Scientist: What is the target?

Colleague: A PemK-like protein from Eubacteriales, possibly just one domain of it.

Scientist: Here is the target sequence: MITEGEIWLVNFPFEENPNQFLPRPVIVLNVDLPQILSTKVTKHDPRATDRYDTPIQYWKEANLKYPSTARVSKTVPLKLSNFIHFIGRANFNDLLKIQEMYTEFFFKHM

And here is the starting nanobody: EVQLLESGGGLVQPGGSLRLSCAASGRTSNIKHEGWFRQAPGKGREFVATIRVRRGTTYYGDSVKGRFTISRDNSKNTAYLQMNSLRAEDTAVYYCAAAPLNLVSVTREGLYPYWGQGTQVTVSS

Backbone model:
Amino acid sequence: MITEGEIWLVNFPFEENPNQFLPRPVIVLNVDLPQILSTKVTKHDPRATDRYDTPIQYWKEANLKYPSTARVSKTVPLKLSNFIHFIGRANFNDLLKIQEMYTEFFFKHM
Amino acid sequence: EVQLLESGGGLVQPGGSLRLSCAASGRTSNIKHEGWFRQAPGKGREFVATIRVRRGTTYYGDSVKGRFTISRDNSKNTAYLQMNSLRAEDTAVYYCAAAPLNLVSVTREGLYPYWGQGTQVTVSS
Repeated sequence: MITEGEIWLVNFPFEENPNQFLPRPVIVLNVDLPQILSTKVTKHDPRATDRYDTPIQYWKEANLKYPSTARVSKTVPLKLSNFIHFIGRANFNDLLKIQEMYTEFFFKHM
Repeated sequence: EVQLLESGGGLVQPGGSLRLSCAASGRTSNIKHEGWFRQAPGKGREFVATIRVRRGTTYYGDSVKGRFTISRDNSKNTAYLQMNSLRAEDTAVYYCAAAPLNLVSVTREGLYPYWGQGTQVTVSS
């Protein structure tokens, strides 16, 4: 069972071509089946052009290989069929900050 | 995009009851958490109660637990706060608030982007 705060490798849609997918780590924000709201994770630093990029402070305890960034603006609903394998669990403070950034993002853009 | 409208406030004697309503309109399918905060004069906002829309799970602030009950009629997009055994310290403006996530920290007002304008509850003899 997939739960909030877990980090998974998933088939994630391309922004440019959303009918195409590549394996990417995500943080699960909410599970309301059949939708699993998930935020893209990247090893790249937060971008100056996107204020919603949120550093994952406790990346090592979350079993991520590199210092990582949650790309809150790349949060999408996924299905169970997109999920490949479990990676780890986000620290509570990281998950809280990501939720804060997502609610602001949602309010301003959605 | 989401508008919240509170009603049901008023004057009540200590020990009495009131039922507050929060009618949601607009893009209500985006509401995943909905709750109540209150603000007494000269004080900050205090968390009162919250409900997860789909699962119905509730959470209450310590000062109201056992006296207040939050519920929701999802077909009407309306949340209710049943307030029993009211005390003078419950006097406040009550605000409905909503969020597009199931929150990990339900008491933090900054996680709720949608707010109503408030309804006054006065508990006085």

Where do they meet?

Colleague: Mainly along the target's helical surface from Phe92 to Phe107, next to its Asn30, Asp32 and Glu4. The nanobody's CDR3 covers the largely hydrophobic helical part, while CDR1 and CDR2 reach the acidic residues. Numbering is sequential along each chain, with no antibody scheme. All structures and binding effects here are computed, not measured.

Scientist: What is the expected outcome of L103I with P113Q, both in CDR3?

Colleague: Probably greatly diminished binding. In the parent sequence, our best design at any given point, Leu103 only grazes the target's Gln99, while Pro113 rests against its Thr103 and Phe107. The variant has no reliable pose. Polar glutamine may suit that aromatic patch poorly, but this pair cannot separate the two effects.

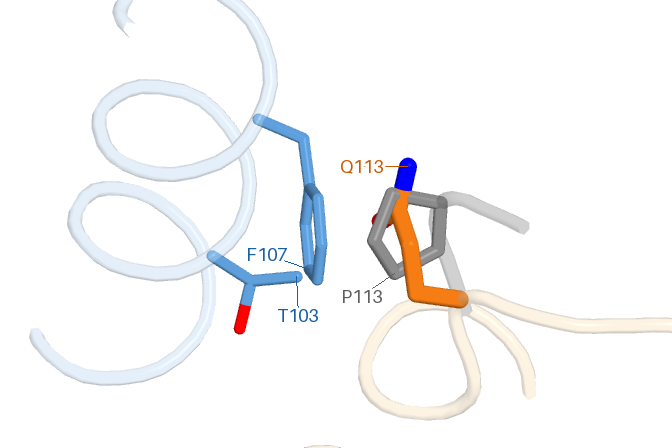
P113Q beside the target's Thr103 and Phe107, with the old side chain gray, the new one orange and target residues blue. Only one of the repeated predictions is pictured each time, with dashes for its possible hydrogen bonds; the text counts only contacts that most of the models share.

Scientist: Does predicted binding get worse or better with P113A?

Colleague: Most likely neither. Alanine keeps the contact with the target's Phe107, although both it and the binder's Leu101 lose the target's Thr103. A small nonpolar group seems sufficient here. Without a gain, the parent sequence stays.

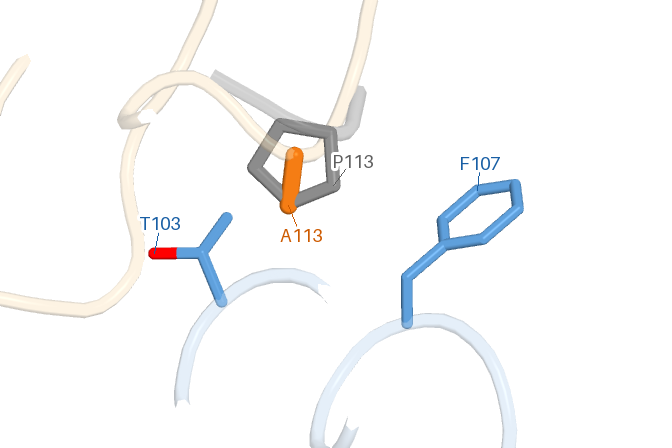
P113A with the target's Thr103 and Phe107.

Scientist: Would L103I with V104I be preferred over the parent sequence?

Colleague: No, neither is predicted to bind better. Ile103 still just brushes the target's Gln99. Like valine, Ile104 nestles against the target's Phe92, Leu95, Leu96 and Gln99, with a backbone hydrogen bond to Gln99. Since L103I is tolerated here, P113Q is the likelier cause of the earlier setback.

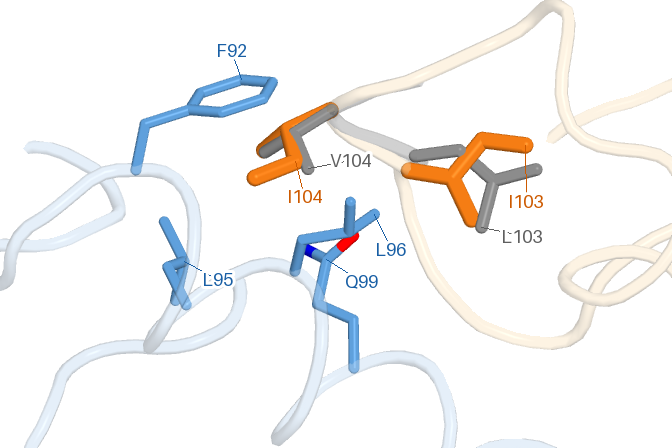
V104I and L103I with the target's Phe92, Leu95, Leu96 and Gln99.

Scientist: How does modelled binding shift, if at all, with P100E in CDR3?

Colleague: It hardly shifts. Proline lies against the target's Thr103 and Phe106, whereas glutamate touches Phe107. The binder's Asn102 gains a hydrogen bond to the target's Glu4, but its Asn30, Arg54 and Leu101 each lose a packing contact. These changes may cancel out.

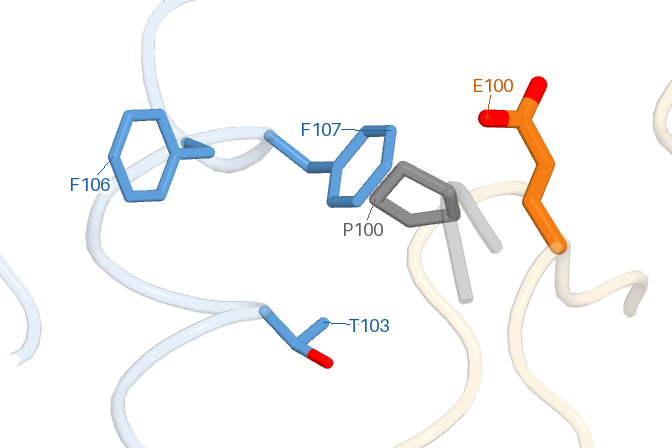
P100E with the target's Thr103, Phe106 and Phe107.

Scientist: What outcome is expected from N102Q in CDR3?

Colleague: Probably diminished binding. Asn102 hydrogen-bonds to the target's Asn30 and Asp32, and through its backbone to Asn30 and Gln99. Glutamine loses the Asp32 bond, and neither it nor the binder's Leu101 sits snugly against the target's Asn30 any longer. The extra methylene probably carries the amide too far.

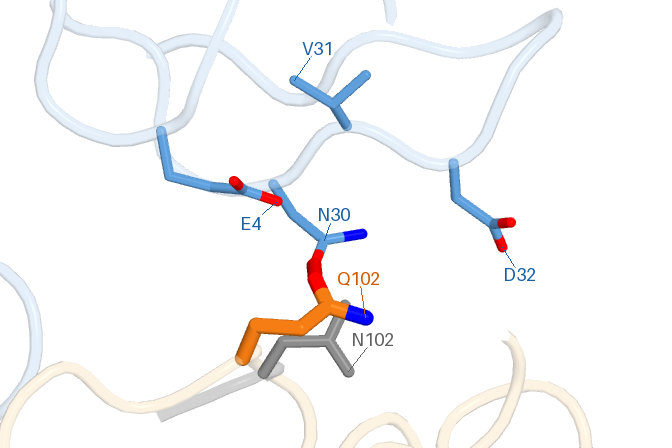
N102Q with the target's Glu4, Asn30, Val31 and Asp32.

Scientist: Is L101R predicted to make binding worse or better?

Colleague: Much worse, most likely. This CDR3 leucine fits among the target's Asn30, Gln99, Tyr102 and Thr103. With arginine, no dependable pose emerges, plausibly because a long, charged side chain is costly to bury there.

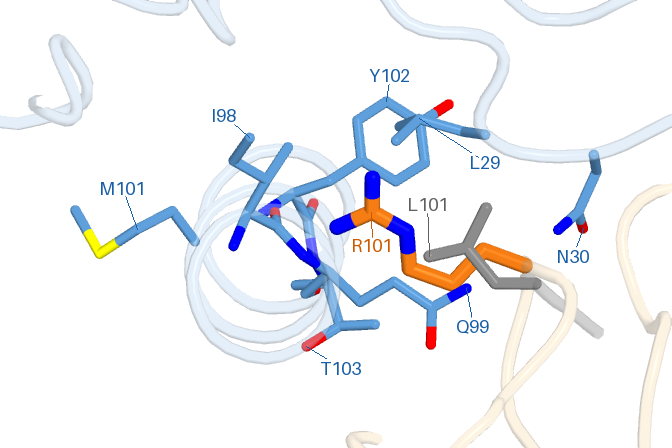
L101R laid onto the earlier design's pose, near the target's Asn30, Gln99, Tyr102 and Thr103.

Scientist: Would P100V be favored over the parent sequence?

Colleague: Yes, it is predicted to bind far better, and it becomes the parent sequence. Valine keeps proline's contact with the target's Phe106, while both it and the binder's Leu101 lose the target's Thr103. The contacts alone don't explain the gain. Valine may free the backbone while still offering Phe106 a hydrophobic partner, a combination that neither proline nor glutamate supplies.

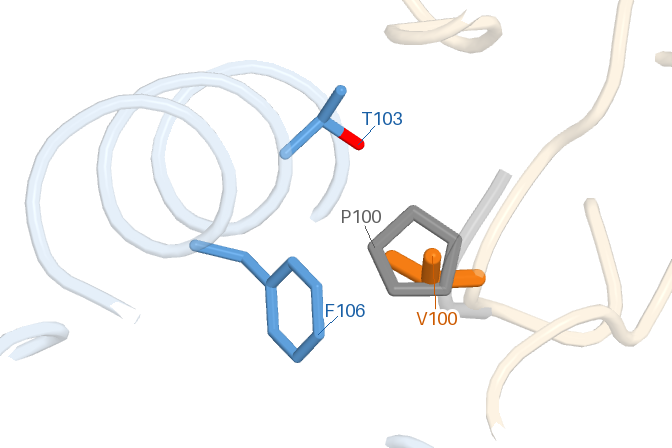
P100V with the target's Thr103 and Phe106.

Scientist: How does computed binding shift with L111I in CDR3?

Colleague: Sharply downward. Leu111 now spans the target's Leu96, Gln99 and Glu100, and isoleucine misses Leu96. The two are equal in size, so branching closer to the backbone is the likely problem.

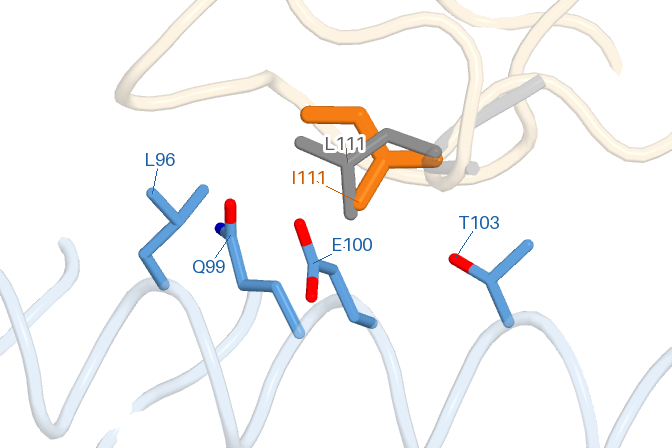
L111I with the target's Leu96, Gln99, Glu100 and Thr103.

Scientist: What should we expect from G110Y, next door?

Colleague: Probably greatly diminished binding. Gly110 scarcely meets the target's Thr103, and the tyrosine variant finds no convincing pose. The ring may not fit, or the loop may need backbone angles that glycine adopts most easily.

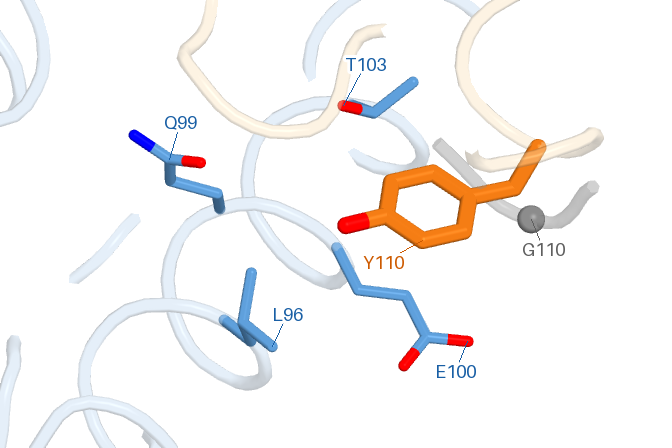
G110Y with the target's Leu96, Gln99, Glu100 and Thr103.

Scientist: Does L111V make predicted binding worse or better?

Colleague: Worse, most likely. Valine also keeps the target's Gln99 and Glu100 but misses Leu96. Elsewhere, the binder's Tyr114 moves from the target's Phe107 to Phe106, and its Lys32 replaces Arg54 against the target's Asp32. Its Asn30 also leaves Phe106. Early branching again seems unsuitable, though the contacts don't show why valine costs less than isoleucine.

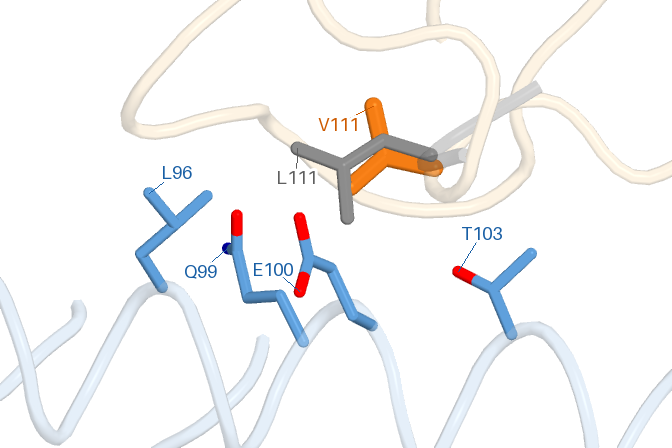
L111V with the target's Leu96, Gln99, Glu100 and Thr103.

Scientist: Would R108L with L111Y, both in CDR3, be preferred?

Colleague: No, the parent sequence is predicted to bind far better. Its Arg108 leans on the target's Leu96 and forms a salt bridge with Glu100, both of which Leu111 also touches. The variant has no trustworthy pose. Losing the charge, adding a bulky ring, or both could be responsible.

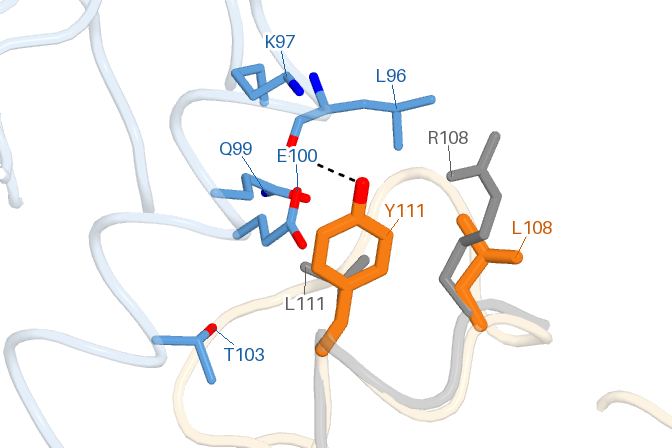
L111Y and R108L near the target's Leu96, Gln99 and Glu100.

Scientist: Does modelled binding shift with L103R?

Colleague: It shifts far downward. Leucine only skims the target's Gln99, while arginine reaches its Glu4, without a salt bridge. The binder's Tyr114 gains the target's Phe106, but its Asn102 loses the backbone bond to Gln99, its Val104 leaves Leu95, and its Arg54 comes off Asp32. Arginine may pull the loop out of position.

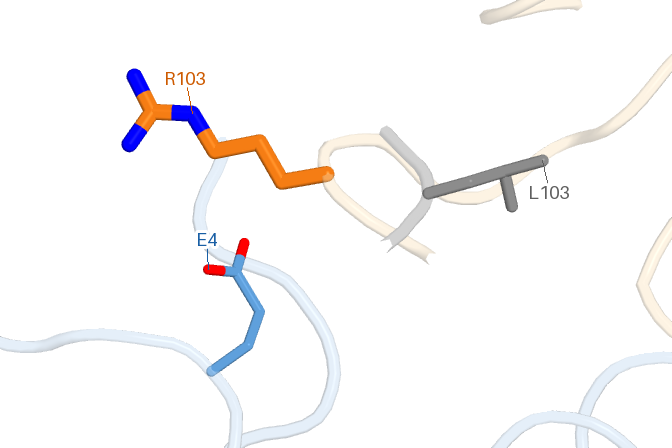
L103R and the target's Glu4, with the old binder laid onto the new pose.

Scientist: What is the expected outcome of L101V with Y112T in CDR3?

Colleague: Probably greatly diminished binding. Leu101 presses against the target's Gln99 and Tyr102, while Tyr112 has little contact with its Thr103. No reliable pose remains. Valine may be too short, or Tyr112 may support the loop, so neither mutation can take the blame alone.

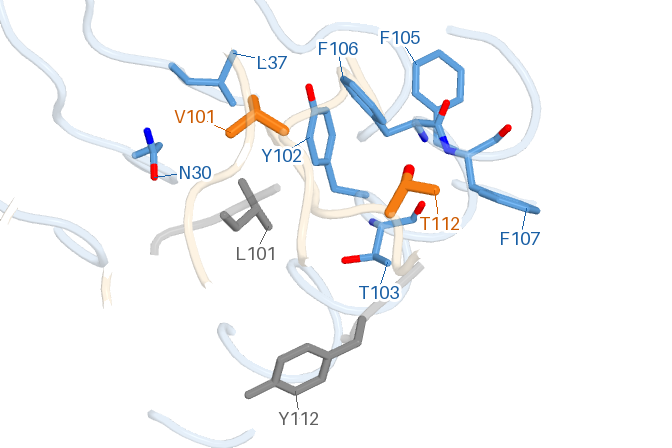
L101V and Y112T laid onto the earlier design's pose, near the target's Asn30, Tyr102 and Thr103.

Scientist: Is predicted binding worse or better with N30V in the binder's CDR1?

Colleague: Better, most likely, so it joins the parent sequence. Both side chains touch the target's Phe106, but nonpolar valine probably suits the ring better than an amide does. The binder's Leu101 also picks up the target's Leu29.

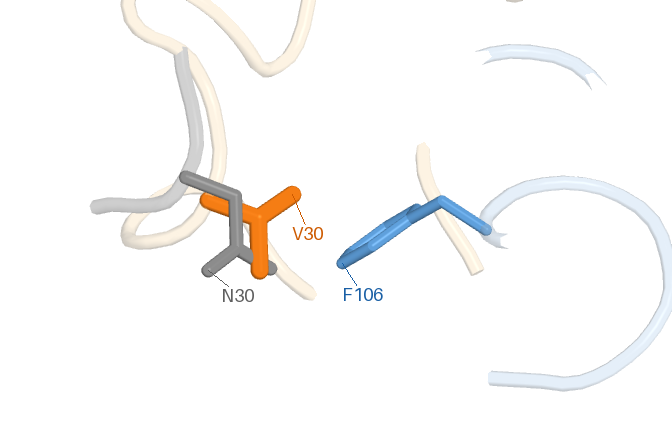
N30V with the target's Phe106.

Scientist: Would H33D in CDR1 with R55D in CDR2 be favored?

Colleague: Yes, the pair is predicted to bind better, and both carry forward. Neither position touches the target consistently, before or after. However, the binder's Arg54 and Asn102 give up contacts with the target's Asp32. Arg54 gains a salt bridge to the target's Glu4 and a hydrogen bond to its Val31 backbone, and Asn102 also bonds to Glu4. The effect looks indirect and cannot be credited to either mutation alone.

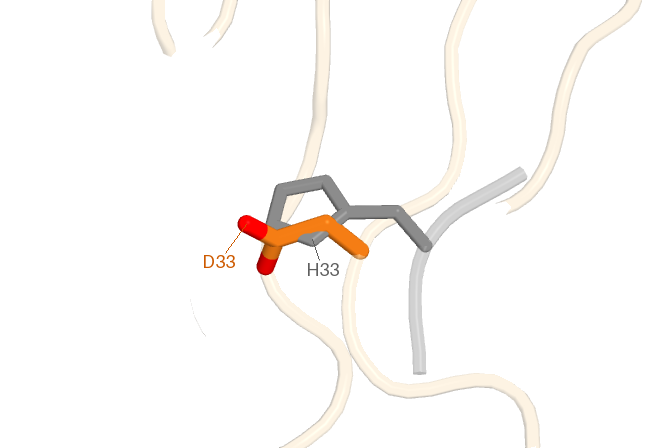
H33D, with no target residue close enough to be drawn.

Scientist: How does computed binding shift with P113A in this parent sequence?

Colleague: It stays about level, so proline remains. Alanine makes only faint contact with the target's Thr103 and Phe107, where proline sits firmly. A new backbone hydrogen bond from the binder's Leu111 to that threonine may compensate.

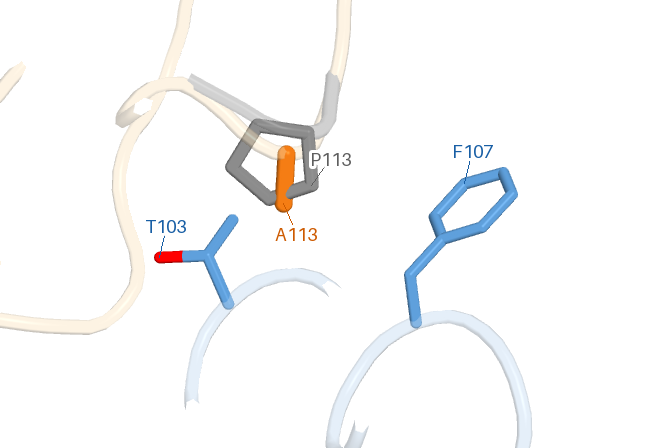
P113A with the target's Thr103 and Phe107.

Scientist: Which design is best overall?

Colleague: The one with N30V, H33D, R55D and P100V. It has a confidently modelled interface and is predicted to bind far better than the start. Its sequence is: EVQLLESGGGLVQPGGSLRLSCAASGRTSVIKDEGWFRQAPGKGREFVATIRVRDGTTYYGDSVKGRFTISRDNSKNTAYLQMNSLRAEDTAVYYCAAAVLNLVSVTREGLYPYWGQGTQVTVSS

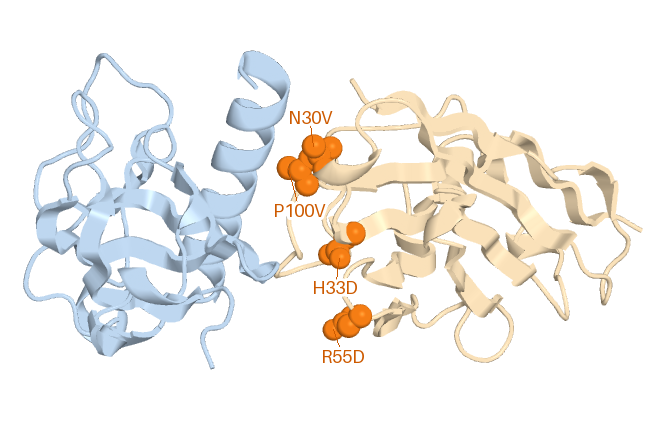
The final complex, with the target pale blue, the binder pale orange and side chains that differ from the start as orange spheres.

Scientist: What does this target want from a binder?

Colleague: The predictions favor compact hydrophobic side chains along its helical surface. That means valines at binder positions 30 and 100 against the target's Phe106, leucine at 101 against its Tyr102, and valine or isoleucine at 104 by its Phe92, Leu95 and Leu96. Proline or alanine at 113 suits the target's Phe107, which the binder's Tyr114 also covers. Leucine is favored at 111, even though its contact with the target's Leu96 is absent from the final model.

The polar edge favors the binder's short Asn102 bonding to the target's Asn30, Gln99 and Glu4. The binder's Lys32, Arg54 and Arg108 pair with the target's Asp32, Glu4 and Glu100, respectively, and the aspartates at binder positions 33 and 55 seem to help indirectly as a pair.

In the binder, the predictions argue against arginine at 101 or 103, glutamine at 102 and probably 113, tyrosine in place of Gly110, and isoleucine or valine at 111.